# Substitutions in a minibinder against nucleoside diphosphate kinase

The target is nucleoside diphosphate kinase, an enzyme that transfers phosphate between nucleotides. Its site combines a helical surface bearing aromatic and aliphatic side chains with a neighbouring polar, charged region made largely of loops.

Target sequence: MSNTKERTFICIKPDAVQRGLIGKIFERFEQRGYKLVAMKMLKATKSHLEIHYQELQGKPFFNDLVGYMSSGPVIAMVWEGLDVVKQARQMLGATNPLNSMPGTIRGDFSIQTGRNIVHGSDSLPSAEREITHWFKPEELCEWSSATATWVYE

Starting binder sequence: QAANYSMDDLEAALEIFFLMAERGDPDNEDFERALEEFLEELESSPDDDDEYVEDFREVLELFRKARSQ

A model of the two together, with the target as the first chain:
């Protein structure tokens, strides 16, 4: 039996907020049967993003990356369920939306890599780090889904 | 000793380079050089993801085409 308490970090990027895609992206996770554990809208500070992207510090493009991601509000989210880190990545599609299959978030809603609307953690260690960086423990909600027995045996 | 980038790091780098290439910034030669340096770093690492390396080559060609007008 696999871990149904696995969690991942999903971030709706500034371009998706401007395009009004928050609901469309959010709906994909709910309809799949994943459980929302945390959600907030914020304009991240540059210092917050510098830590998030810390392995890229010193690169010539680092400030432009931080500048873009701090240019407008984002929606930070935590989703819980079986295999959610890997499944969320598959649901997002490829980094380049032109290589993303129809039915994925990027394949359905984006065209260019520089405007690819959404981020999802690439591994369990990354998910744990990103969740703790973006959310305080008290912002993670413990609750029981009334429909859990219809999603999991 | 060189950084072993996560997929998230590689994706973030790729995303910003595509955004810069499509922007048509007057500083495109600086960004092109930065991309050449980053790509060289990735190609020298034995545990690179070949998928991302090809994507970085693609955006480098976008910079080069823009410069050669």
């Amino acid at each position: 039996m696999s871990n149904t308490k696995e969690r991942t970090f999903i971030c709706i990027k500034p371009d998706a907020v401007q395009r009004g895609l928050i609901g469309k992206i959010f709906e994909r996770f709910e309809q799949r049967g994943y459980k929302l554990v945390a959600m907030k809208m914020l304009k991240a500070t540059k210092s917050h993003l510098e830590i998030h992207y810390q392995e890229l510090q010193g690169k010539p493009f680092f400030n432009d990356l931080v500048g873009y991601m701090s240019s407008g509000p984002v929606i930070a989210m935590v989703w819980e369920g079986l295999d959610v880190v890997k499944q969320a990545r598959q649901m997002l599609g490829a980094t380049n939306p032109l290589n993303s299959m129809p039915g994925t978030i990027r394949g359905d809603f984006s065209i260019q890599t520089g405007r690819n609307i959404v981020h999802g953690s690439d591994s369990l260690p990354s998910a744990e780090r990103e969740i703790t960086h973006w959310f305080k423990p008290e912002e993670l909600c413990e609750w029981s889904s009334a429909t859990a027995t219809w999603v999991y045996e | 000793q060189a950084a072993n980038y996560s997929m998230d790091d590689l994706e973030a780098a790729l995303e910003i380079f595509f955004l810069m290439a499509e922007r048509g910034d007057p500083d495109n030669e600086d960004f092109e050089r930065a991309l050449e340096e980053f790509l060289e770093e990735l190609e020298s690492s034995p545990d690179d993801d070949d998928e991302y390396v090809e994507d970085f080559r693609e955006v480098l060609e976008l910079f080069r085409k823009a410069r050669s007008q």

The 69-residue binder meets this site mainly through helix 1, with further contacts from the preceding loop and helix 2. All structures and binding effects described here are computed, not measured. Each design is built on, and compared with, the best one so far, called the incumbent.

## F17Y

Within the binder, the F17Y substitution decreases predicted affinity for the target. Either ring at this helix 1 position rests against target F61. Nearby, binder M20 gains contact with target F61, but binder F38 loses it and binder F31 leaves target D64. The added hydroxyl may therefore disturb the seating of helix 2. F17 is kept.

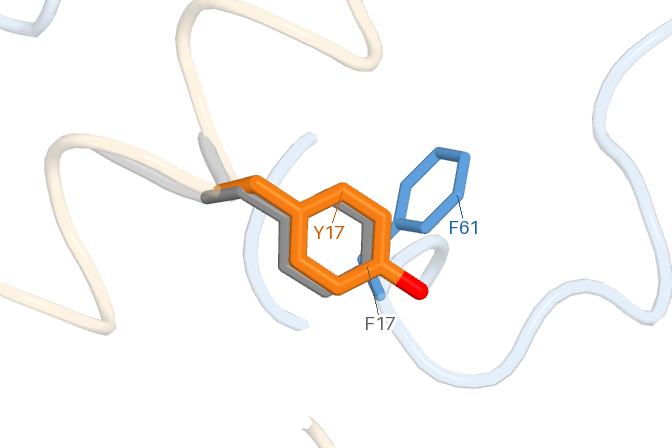
F17Y beside target F61, with the old side chain in gray, the new one in orange and the target in blue. The close-ups each come from a single predicted structure, whose polar contacts are dashed; the discussion ignores those that don't recur across predictions.

## I16Q

For I16Q, modelled affinity is diminished versus the incumbent. From helix 1, isoleucine touches target F61, D64 and L65, whereas glutamine no longer reaches D64. Contacts shift elsewhere too: binder E11 gains a salt bridge to target R106, while binder L19 loses target Y68. A polar amide probably suits this largely hydrophobic patch less well, and I16 stays.

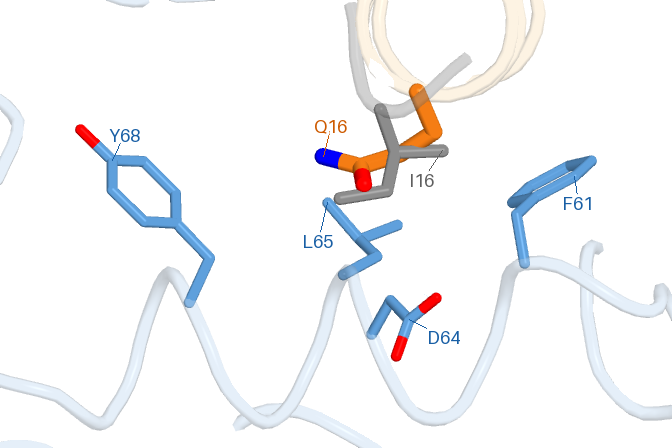
I16Q with target F61, D64, L65 and Y68.

## M20L

Once M20L is in the sequence, affinity is expected to be higher. Both side chains lie against target D64 from helix 1, so the contacts do not explain the gain. Leucine is less flexible than methionine and may cost less to hold in place. M20L is carried forward.

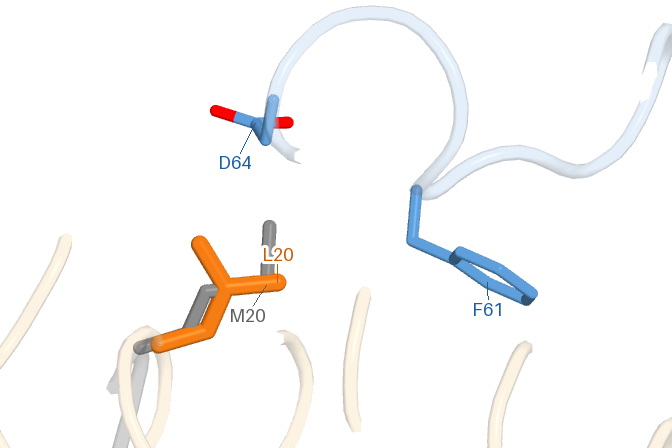
M20L with target F61 and D64.

## D8S

The D8S variant of the binder gains predicted affinity. Early in helix 1, aspartate forms a salt bridge with target R89 and touches H119, but sits close to the like charges of target D122 and E130. Serine gives up the R89 and H119 contacts while hydrogen bonding to D122 through backbone and side chain. Relief of repulsion plausibly outweighs the lost salt bridge. D8S joins the incumbent.

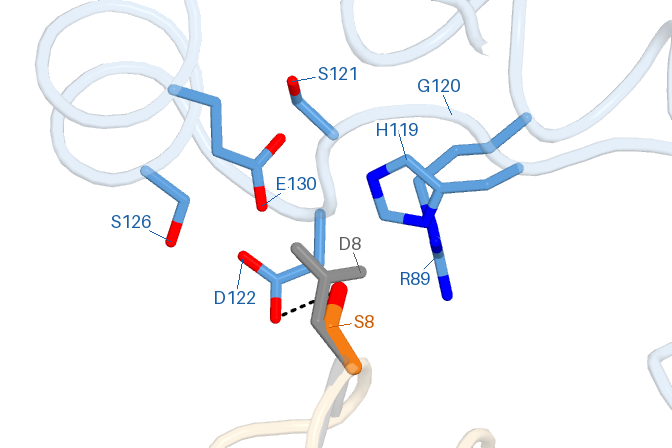
D8S among target R89, H119, D122 and E130.

## E11L and R23E

Together, E11L and R23E greatly decrease the binder's predicted affinity. In the incumbent's helix 1, E11 forms a salt bridge with target R89 and a hydrogen bond with target T95, while binder R23 only grazes target D64. The variant cannot be placed reliably on the target. Leucine cannot make those polar bonds, and the new glutamate may repel D64, but the effects are not separable. Neither substitution is kept.

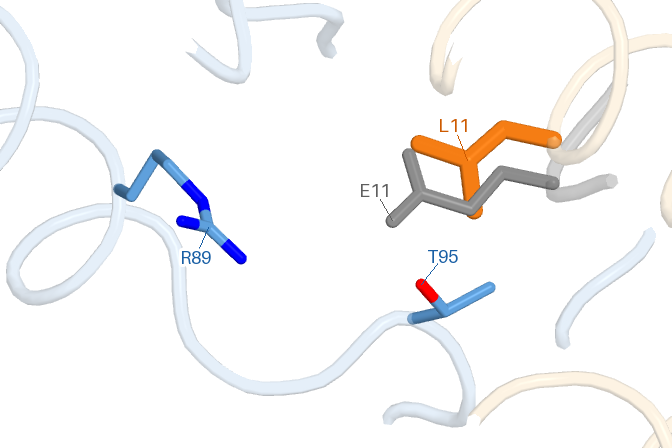
E11L with target R89 and T95.

## Y5F and F18Q

With Y5F and F18Q, computed affinity is sharply diminished versus the incumbent. In the loop before helix 1, phenylalanine preserves tyrosine's contact with target L56 and K59 but lacks its hydrogen bond to K59. In helix 1, Q18 stays against target T113 and adds hydrogen bonds to it. The loss could reflect the missing hydroxyl at binder position 5, the missing ring at 18, or both. The pair is discarded.

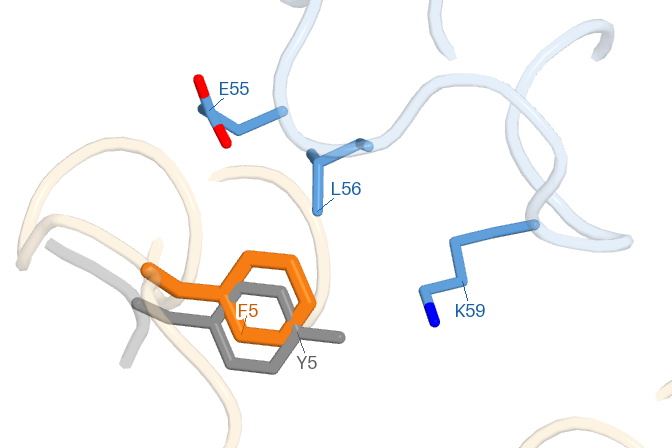
Y5F with target E55, L56 and K59.

## E15L and L20G

Once E15L and L20G are in helix 1, affinity is predicted to be far lower. Binder E15 ordinarily pairs with the charge of target K13 and hydrogen bonds to target N116, while binder L20 touches target D64. No dependable model of the new complex emerges. Leucine cannot replace the carboxylate, and glycine removes a side chain and tends to destabilize helices, so either could be responsible. The incumbent stands.

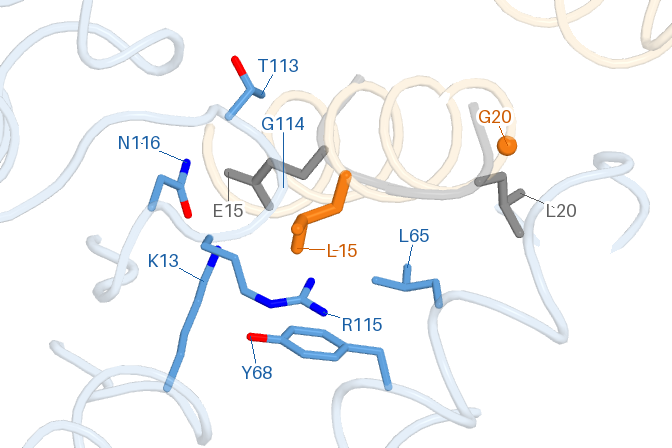
E15L and L20G with target residues including K13, Y68, R115 and N116.

## A13V

The A13V variant loses modelled affinity. Alanine in helix 1 contacts target F61, and valine additionally reaches target L56. However, binder D9 loses target E55 and L56, and binder Y5 no longer leans against target K59. The branched side chain seems to gain its contact at its neighbours' expense, and A13 is retained.

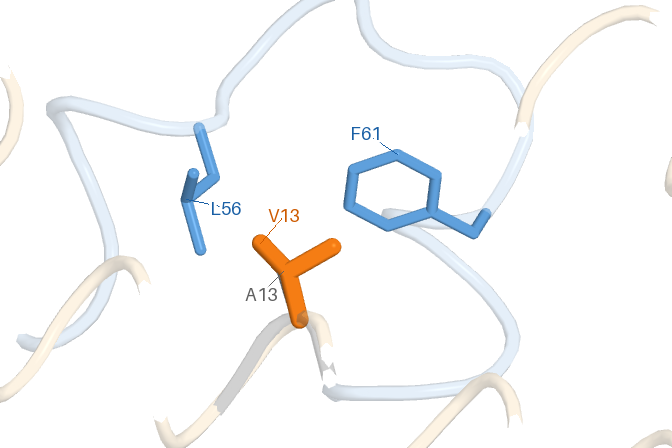
A13V with target L56 and F61.

## A12R

Within the binder, A12R strongly decreases computed affinity. Alanine on helix 1 nestles against target Y53 and L65, whereas the arginine variant has no trustworthy placement from which to read contacts. A long, charged side chain probably cannot be accommodated where a methyl group fits. A12 is kept.

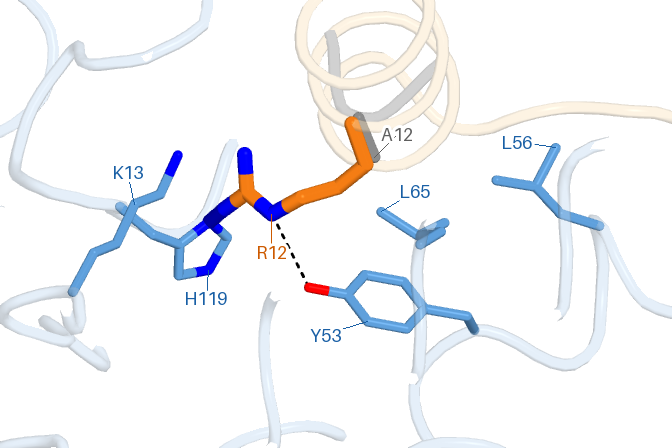
A12R with target K13, Y53, L56, L65 and H119.

## A34T and E41K

With A34T and E41K, predicted affinity is improved over the incumbent. Both lie in helix 2. Threonine extends alanine's contact with target P60 to F61, while lysine forfeits glutamate's salt bridge to target K59 and finds no lasting partner. Among other shifts, binder D30 and F31 gain target P60, binder F38 loses target K59, and binder E15 gains a salt bridge to target R106. Helix 2 may sit more snugly, although neither substitution can be credited alone. Both are carried forward.

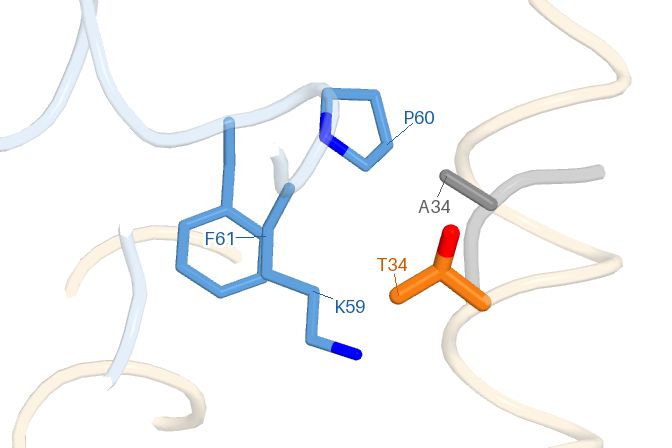
A34T with target K59, P60 and F61.

## S8K

Once S8K is in the sequence, expected affinity is lower. Lysine keeps the backbone hydrogen bond to target D122 but loses serine's side-chain bond, instead reaching target H52 and H119 and forming a salt bridge with E130. Elsewhere, binder R23 pairs with target D64 and binder E15 loses target R106. Since serine outperforms both aspartate and lysine, this helix 1 position appears to prefer a small, neutral residue. S8 stays.

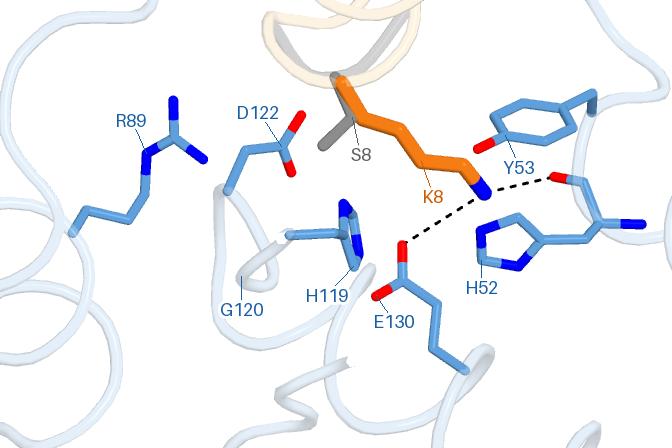
S8K among target H52, H119, D122 and E130.

## M7Q

The M7Q variant roughly keeps its predicted affinity. Near the start of helix 1, both residues touch target D122 and hydrogen bond to it through the backbone. Glutamine adds a hydrogen bond to target R89, perhaps merely replacing one to water. The substitution is not adopted.

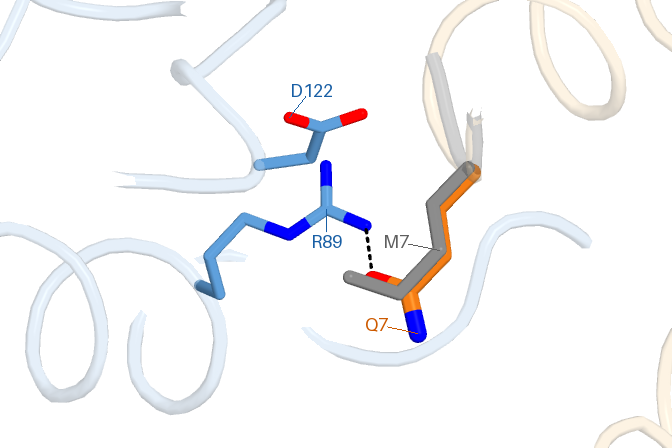
M7Q with target R89 and D122.

## F31L

Within the binder, F31L does not appreciably alter modelled affinity. Leucine on helix 2 covers target P60 and F61 as phenylalanine does, and binder S8 gains some packing against target D122. An aromatic ring thus seems unnecessary here. The incumbent keeps F31.

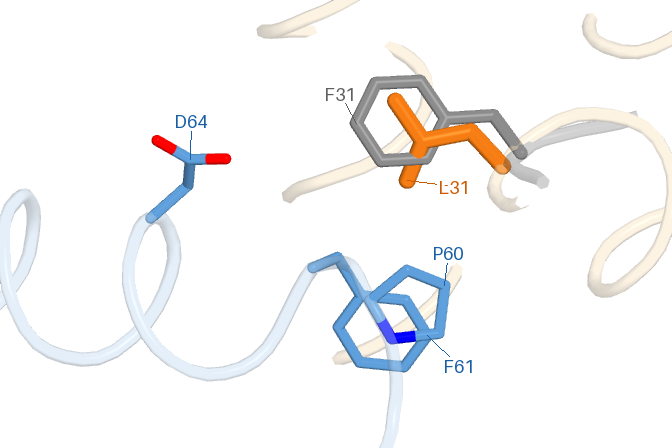
F31L with target P60, F61 and D64.

## I16N and F18K

For I16N with F18K, predicted affinity falls far below the incumbent's. Binder I16 normally lies against target F61, D64 and L65, and binder F18 against target T113. The variant's binding arrangement is too uncertain to describe. Losing hydrophobic surface from helix 1 is a likely cause, consistent with I16Q, but each substitution's share is unknown. Neither is kept.

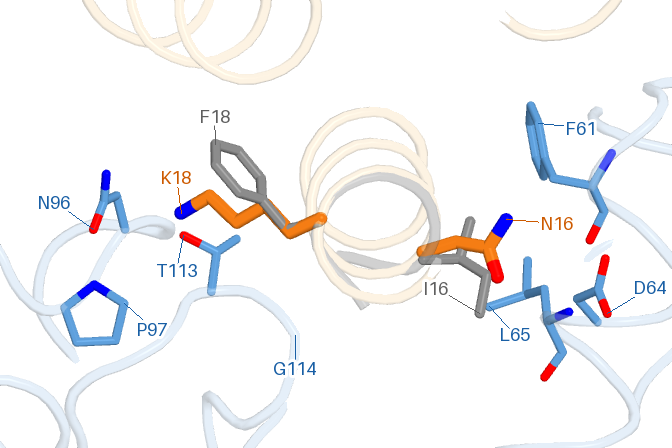
I16N and F18K, with the variant laid onto the earlier design's pose, near target F61, D64, L65 and T113.

## D27N

Once D27N is in the sequence, computed affinity is essentially unchanged. Neither residue at this binder loop position makes a persistent target contact, which may explain why removing the charge matters little. D27 remains.

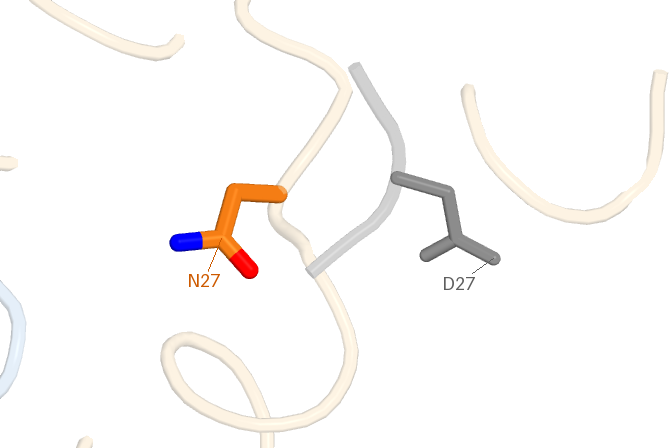
D27N, with the old binder laid onto the new pose and no target residue close enough to draw.

## E51S

The E51S variant keeps about the same predicted affinity. Glutamate in helix 3 only brushes target A94, T95 and N96, and serine makes no sustained contact. This edge of the interface appears to contribute little, and E51 is retained.

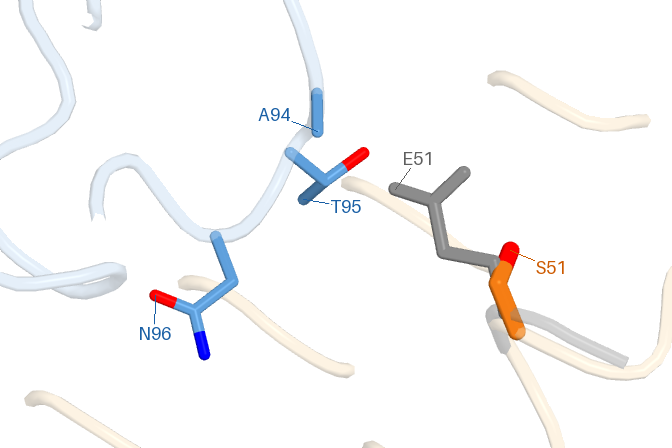
E51S with target A94, T95 and N96.

## The final design

The best design overall carries D8S, M20L, A34T and E41K. Its predicted binding is far better than that of the starting binder, and its interface is modelled with confidence.

Final binder sequence: QAANYSMSDLEAALEIFFLLAERGDPDNEDFERTLEEFLEKLESSPDDDDEYVEDFREVLELFRKARSQ

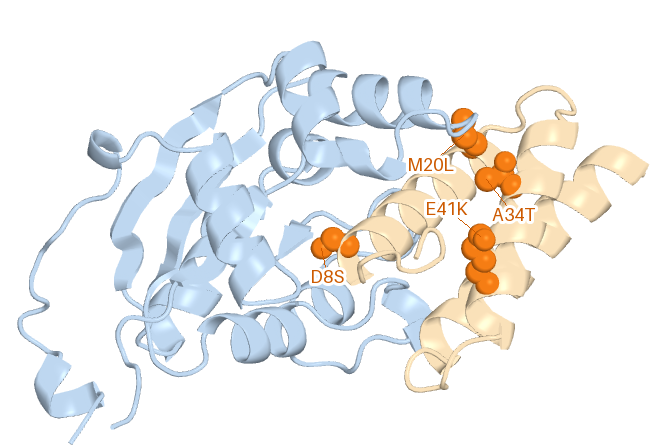
The final complex, with the target in pale blue, the binder in pale orange and the side chains that differ from the start as orange spheres.

## What this target wants from a binder

The predictions favor a helix 1 that fits closely against target Y53, F61 and L65, with small side chains at binder positions 12 and 13 and hydrophobic ones at 16 and 17. Leucine is preferred to methionine at binder position 20, and a small, neutral hydrogen-bonding residue at 8 suits target D122. Helix 2 covers target P60 and F61, using phenylalanine or leucine at binder position 31 and threonine at 34, the latter tested only alongside K41.

The favored designs also preserve binder E11 and E15 opposite target R89 and K13, along with binder Y5 and F18, although the evidence for these comes from paired substitutions. Binder positions 7, 27 and 51 tolerate the changes tried.

The predictions argue against charge at binder position 8, bulk at 12 or 13, and added polarity at 16 or 17. Extra contacts alone are a poor guide, since a side chain that reaches more of the target can still lower modelled affinity.